# Editing a nanobody against a glutathione S-transferase domain

The surface this nanobody covers is a patch of strands and neighboring helices, where hydrophobic side chains lie among polar and charged ones. It belongs to the N-terminal domain of a glutathione S-transferase from Pseudomonadota.

Target sequence: MIKAVLLKIFREGVGGLMAFVSFLTSPRKIKRTPETQLLADKKVESMSLYQYFACPFCIKTRRAVHRLNIPMEYRDAQHRDSEHRNTLEQEGGQIKVPCLRIDHGDETTWLYESNDIIAYLNQQFDPSLEAALQQS

Starting nanobody: EVQLVESGGGLVQPGGSLTLSCAASGFVFRIYTLAWYRQAPGKKRELVAGINSNGRTTYMDSVKGRFTISRDNAKNSVYLQMNSLRAEDTAVYYCAAKDVLGPDYDYWGQGTLVTVSS

All structures and binding effects here are computed predictions, not measurements. Numbering is sequential along each chain, without an antibody scheme.

The nanobody's binding loops are CDR1, CDR2 and CDR3. Initially, CDR1 rests against target L111 and Y120, CDR2 meets target E107 and T109, and CDR3 reaches target I102, H104, Y120 and Q124. Each trial edits the best binder so far, the incumbent, and is compared with it.

## Trial 1: G26K, R30Q, Y32H, V100L

Is binding to the target diminished in this variant?

Prediction: Yes, diminished. The starting design stays.

In the incumbent, R30 of CDR1 hydrogen-bonds to the backbone of target W110, while V100 of CDR3 lies against target I102 and H104. Binder G26 and Y32 only graze the surface. The variant cannot be placed reliably, so the cause remains open.

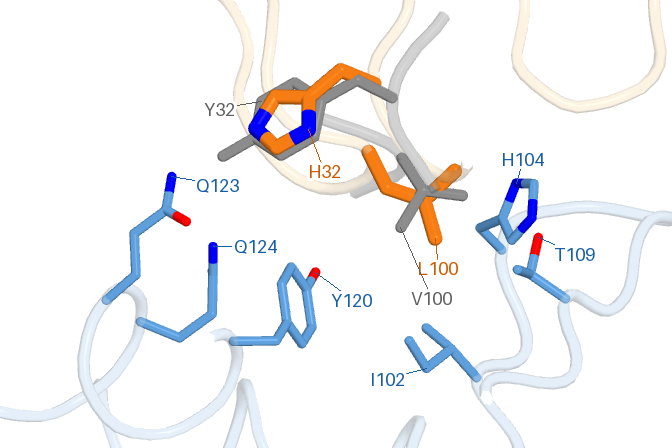
V100L and Y32H near target I102, H104, Y120 and Q123, with old side chains gray, new ones orange and target residues blue. Only one of the repeated predictions is pictured each time, with dashes for its possible hydrogen bonds; the text follows the consensus of the predictions, so the two can differ.

## Trial 2: V28K, R30I, I31L, D99N

I'm tempted to drop this variant from the panel. Would that mean missing a better binder?

Prediction: No, drop it; binding declines sharply.

Binder V28 and I31 normally nestle against target L111 and Y120, and binder D99 hydrogen-bonds to target Y120 and Q124. Putting lysine on a hydrophobic patch could be costly, as could removing binder R30's hydrogen bond, but no dependable pose shows what happens.

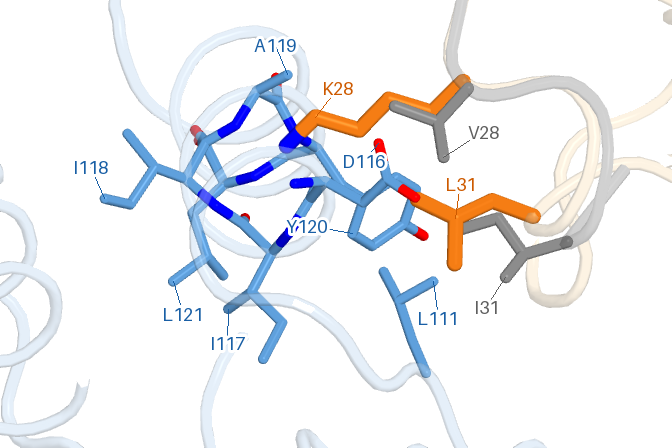
V28K and I31L, laid onto the incumbent's pose, near target L111, D116 and Y120.

## Trial 3: G26S, N54T, V100I, L101Y

What's the binding verdict on these edits?

Prediction: Unfavorable, with much weaker binding.

Binder G26 and N54 are peripheral, whereas V100 and L101 in CDR3 press against target I102. Larger side chains might fit poorly there, although the variant's placement is too uncertain to tell.

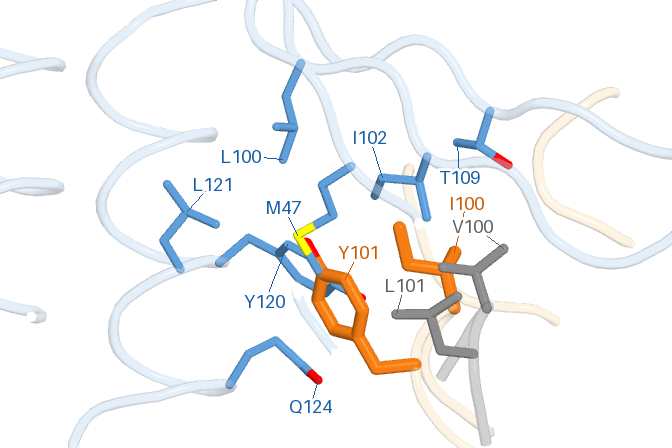
L101Y and V100I, laid onto the incumbent's pose, near target M47, I102 and Y120.

## Trial 4: V28Y, I31V, N54S

Consider these edits together. Do they raise, lower, or preserve binding?

Prediction: They lower it greatly.

CDR1 gains a bulky ring at position 28 and loses a carbon at 31, both where it meets target L111 and Y120. N54S shortens a marginal CDR2 residue. Disturbed hydrophobic packing is plausible, but the new contacts cannot be established.

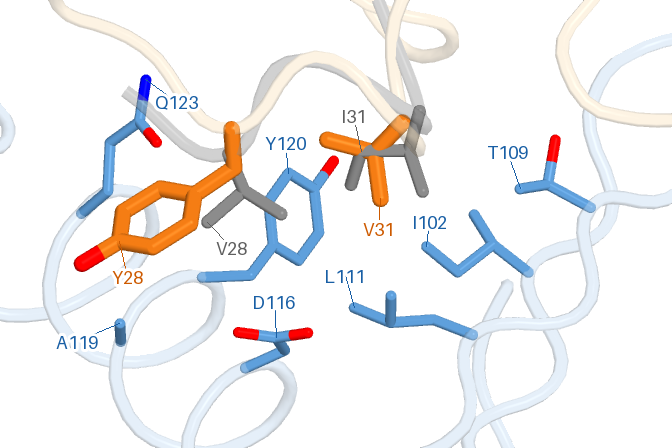
V28Y and I31V near target T109, L111, D116 and Y120.

## Trial 5: Y32T, N54T

Is this pair an upgrade?

Prediction: No, a downgrade. The starting design remains the incumbent.

Binder Y32 only brushes target Q123 and Q124, and binder N54 only brushes target E107 and T108. These light contacts do not explain the decline, and the variant has no trustworthy pose.

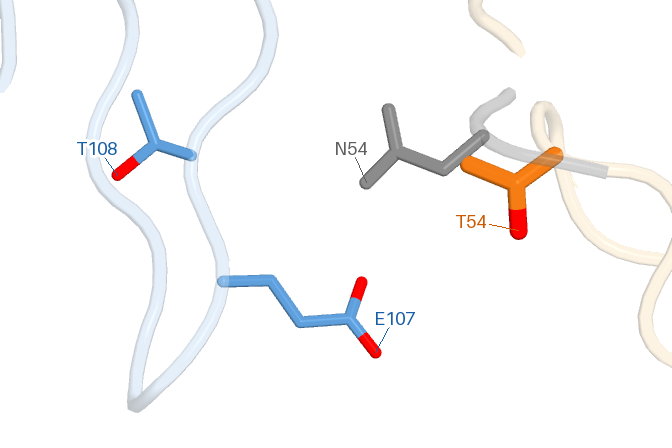
N54T beside target E107 and T108.

## Trial 6: R30K, P103D

I'm deciding whether to order this variant. Does it bind better or worse than the incumbent?

Prediction: Better; binding improves, and both edits carry forward.

Binder R30's hydrogen bond to the backbone of target W110 gives way to a salt bridge between K30 and target D116, while contact with target L111 persists. The shorter lysine may place its positive charge well for that carboxylate. Binder position 103, in CDR3, has no stable contact before or after, but its contribution cannot be separated.

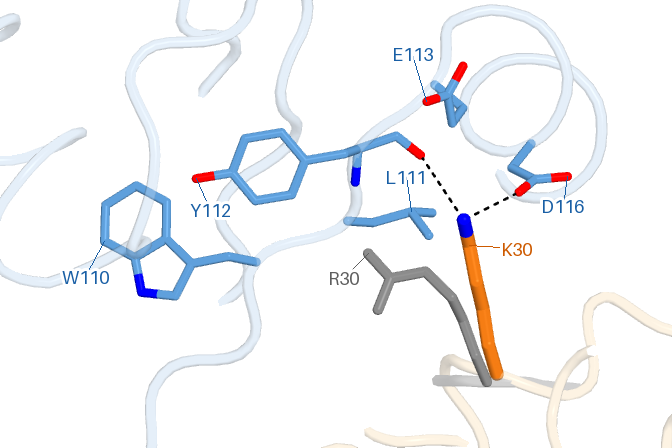
R30K near target W110, L111 and D116.

## Trial 7: N54K, G55D, V100P

Is binding diminished with these edits?

Prediction: No; it is enhanced, and this variant becomes the incumbent.

In CDR2, K54 turns a glancing contact into a hydrogen bond to the backbone of target T108, while D55 makes no lasting contact. In CDR3, P100 gives up valine's backbone hydrogen bond to target H104 but extends its packing from target I102 to T109 and Y120. Proline's rigid ring may also steady the loop.

Elsewhere, binder V28 gains contact with target L111, binder L101 reaches target K43, and binder D103 hydrogen-bonds to target H104. Binder R56 loses its salt bridge to target E107.

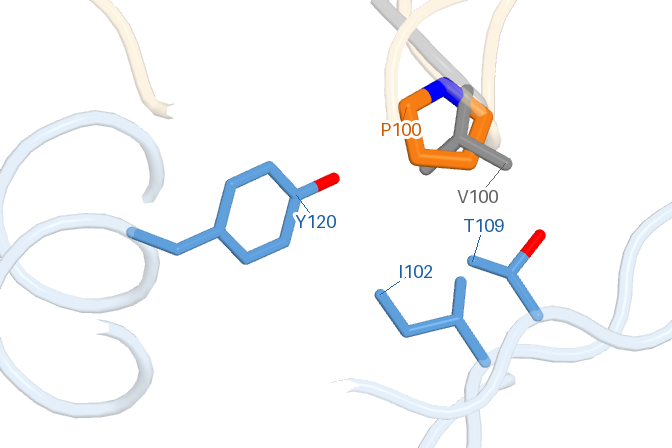
V100P near target I102, T109 and Y120.

## Trial 8: T33S, S53N, D99P, D104E

Would dropping this variant from the panel mean missing a better binder?

Prediction: No, drop it; binding declines.

Binder N53 gains a hydrogen bond to target T109, but P99 cannot reproduce aspartate's hydrogen bonds to target Y120 and Q124. Binder K30 also loses its packing against target L111 and D116. Those losses probably outweigh the gains. Binder positions 33 and 104 remain off the interface.

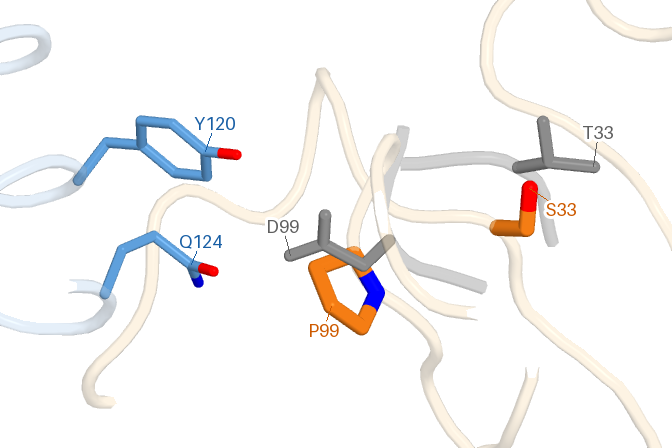
D99P and T33S, with target Y120 and Q124.

## Trial 9: T33S, S53N, G102A, D106G

What's the binding verdict on this combination?

Prediction: Favorable, with stronger binding. All four edits enter the incumbent.

Where binder S53 skims target T109, the longer N53 forms a hydrogen bond, this time with binder D99 intact. Binder position 102 still just grazes target H104, and binder positions 33 and 106 make no regular contact. The new bond is an attractive explanation, though indirect effects on loop shape could contribute.

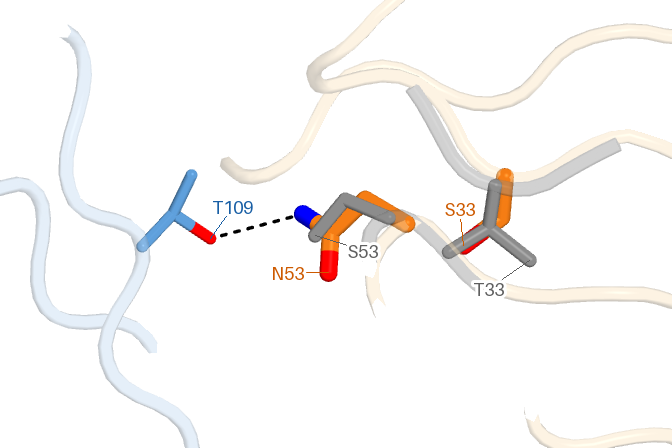
S53N and T33S, with target T109.

## Trial 10: I31L, Y32H, A102T

Consider this set. Does it raise, lower, or preserve binding?

Prediction: It lowers it substantially.

In this incumbent, Y32 leans on target Y120 and hydrogen-bonds to target Q123; the smaller histidine does neither. Binder L31 keeps target L111 and Y120 but loses T109, suggesting that side-chain branching matters even at equal size. Binder V28 also slips from target D116, while A102T leaves a marginal contact unchanged.

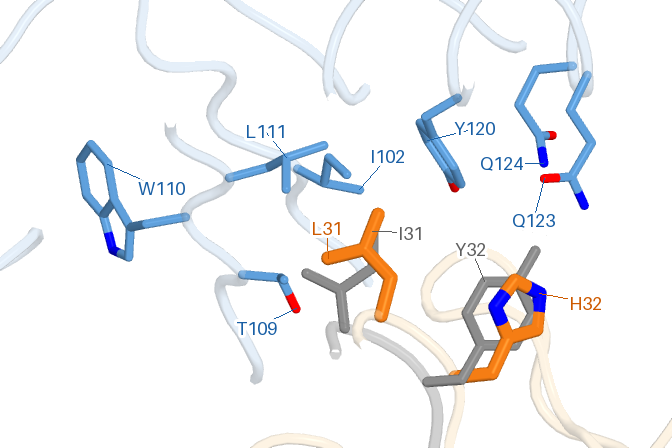
I31L and Y32H near target T109, L111, Y120 and Q123.

## Trial 11: V28I, K30R, N53L, A102G

Is this variant an upgrade?

Prediction: No, a downgrade.

Binder I28 retains target D116 but loses A119 and Y120. Nonpolar L53 cannot hydrogen-bond through its side chain to target T109, and neighboring binder K54 loses its bond to target T108. Binder R30 keeps the salt bridge and bonds to the backbone of target Y112, while A102G changes little. The edits at 28 and 53 therefore look like the likelier causes.

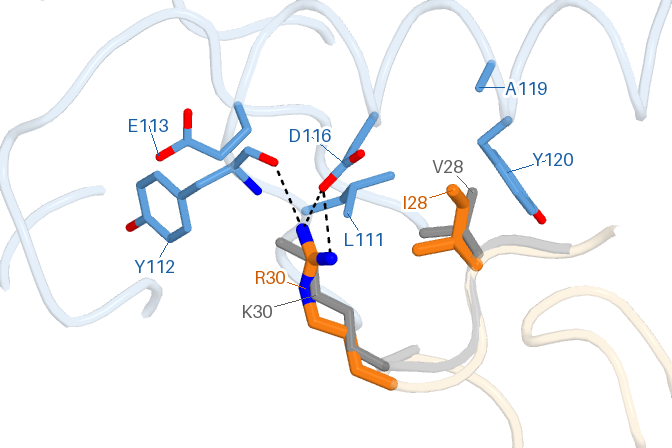
V28I and K30R near target Y112, D116, A119 and Y120.

## Trial 12: K30V, I31F, Y32I, D99A

If I order this variant, will it bind better or worse than the incumbent?

Prediction: Far worse; binding drops steeply.

These edits remove the charge paired with target D116 and the groups that hydrogen-bond to target Y120, Q123 and Q124. They also put a large ring where binder I31 fits against target L111. No reliable pose emerges, and blame cannot be divided among them.

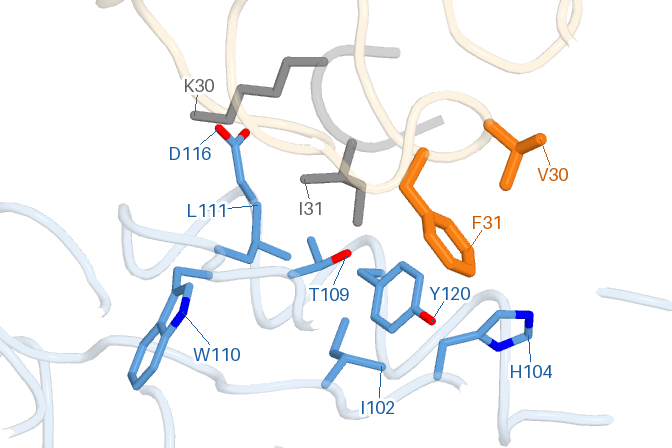
I31F and K30V near target T109, L111, D116 and Y120.

## Trial 13: I31M, R56K, P100L

Is binding diminished in this variant?

Prediction: Yes, diminished.

Binder M31 keeps isoleucine's partners, position 56 stays out of contact, and L100 adds packing against target H104. However, binder L101 loses its contact with target K43 and its backbone bond to target H104, and binder V28 parts from target D116. Replacing proline may shift CDR3 at a neighbor's expense.

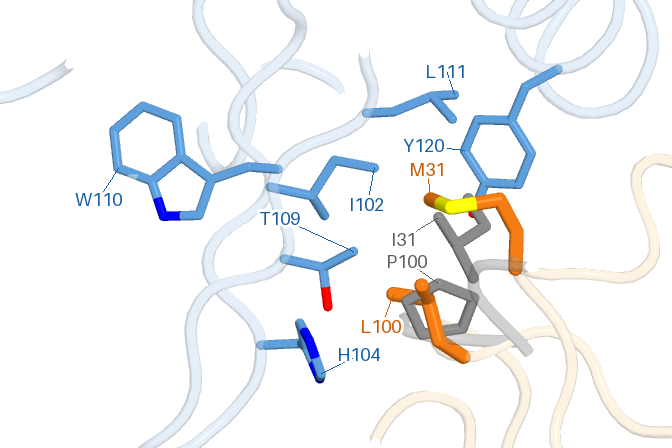
I31M and P100L near target H104, T109, L111 and Y120.

## Trial 14: R56N, L101E

I'm inclined to leave this pair off the panel. Would I miss a better binder?

Prediction: No, leave it off; binding declines.

Binder E101 keeps leucine's contacts with target I102 and H104, loses target K43, and gains packing on target M47 and a hydrogen bond to target S46. Binder position 56 remains unengaged. The contacts alone do not explain the decline; stripping water from a carboxylate beside hydrophobic residues may cost more than the new bond returns.

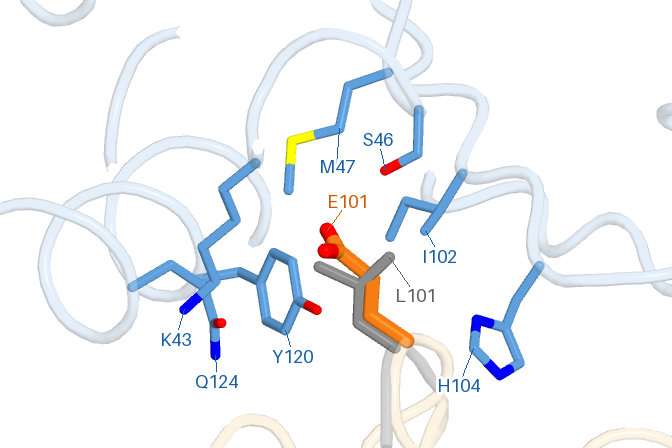
L101E near target K43, S46, M47 and I102.

## Trial 15: G26S, Y107F

What's the binding verdict on this pair?

Prediction: Unfavorable, with weaker binding.

Binder G26 in CDR1 and Y107 in CDR3 each brush target Q123, and neither replacement does. Binder L101 gains target M47, but binder V28 loses target D116. A small shift in seating is possible, though these changes offer no clear cause.

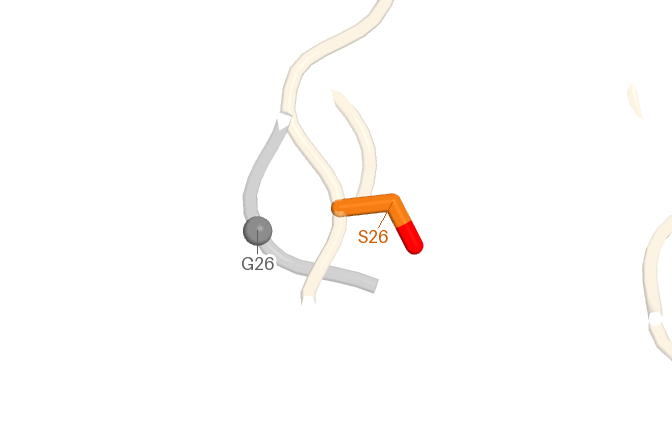
G26S, with no target residue close enough to be drawn.

## Trial 16: G26D, A102D, Y107F

Consider these three edits. Do they raise, lower, or preserve binding?

Prediction: They lower it.

Binder D26 and D102 merely skim target Q123 and H104, respectively, as their predecessors do, and binder F107 loses its light contact. Binder L101 gains target M47 and Q124, while binder V28 again loses target D116. The added charges find no salt bridges, but Y107F, shared with the previous trial, is also a suspect.

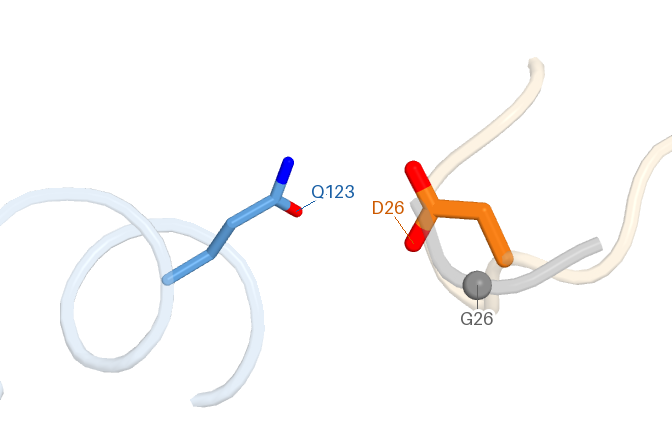
G26D beside target Q123.

## Trial 17: N53D, T58N, A102G

Is this combination an upgrade?

Prediction: No, a downgrade.

Binder D53 loses the hydrogen bond to target T109. Aspartate resembles asparagine in shape but is charged and lacks its donor group, which may explain the loss. Binder position 58 stays off the interface and 102 stays marginal, although binder P100 gains contact with target Y120.

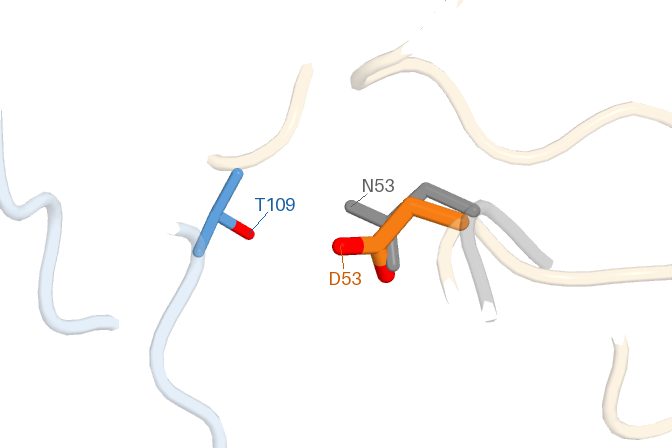
N53D beside target T109.

## The resulting design

The best design is the incumbent from trial 9, carrying R30K, T33S, S53N, N54K, G55D, V100P, G102A, P103D and D106G. It is predicted to bind far better than the start, and its interface is modelled with confidence.

Final sequence: EVQLVESGGGLVQPGGSLTLSCAASGFVFKIYSLAWYRQAPGKKRELVAGINNKDRTTYMDSVKGRFTISRDNAKNSVYLQMNSLRAEDTAVYYCAAKDPLADDYGYWGQGTLVTVSS

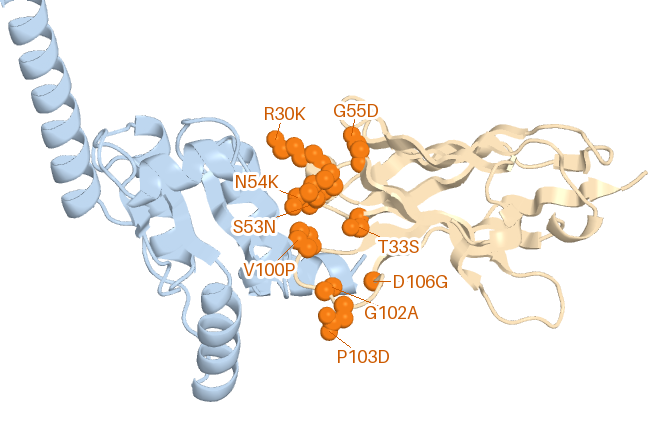
The whole final complex, with the target pale blue, the binder pale orange and side chains that differ from the start as orange spheres.

## What this target wants from a binder

Because every trial combines edits, preferences at single positions are inferences. In CDR1, the predictions favor compact hydrophobic V28 against target A119 and Y120, and I31 against target T109, L111 and Y120. Beside them, binder K30 supplies a positive charge for target D116, and binder Y32 offers a ring to target Y120 and a hydrogen bond to target Q123.

In CDR2, they favor polar side chains that reach the target's strand: N53 for target T109 and K54 for the backbone of target T108. In CDR3, they favor D99 bonding to target Y120 and Q124, rigid P100 against target T109, hydrophobic L101 against target K43 and I102, and D103 bonding to target H104.

The predictions disfavor combinations that enlarge binder V28, reshape I31, replace Y32 or D99, remove the amide at 53, or put a charge or an aromatic ring at 101. Even conservative swaps deserve caution, since a contact gained at an edited residue can come with losses elsewhere in the interface.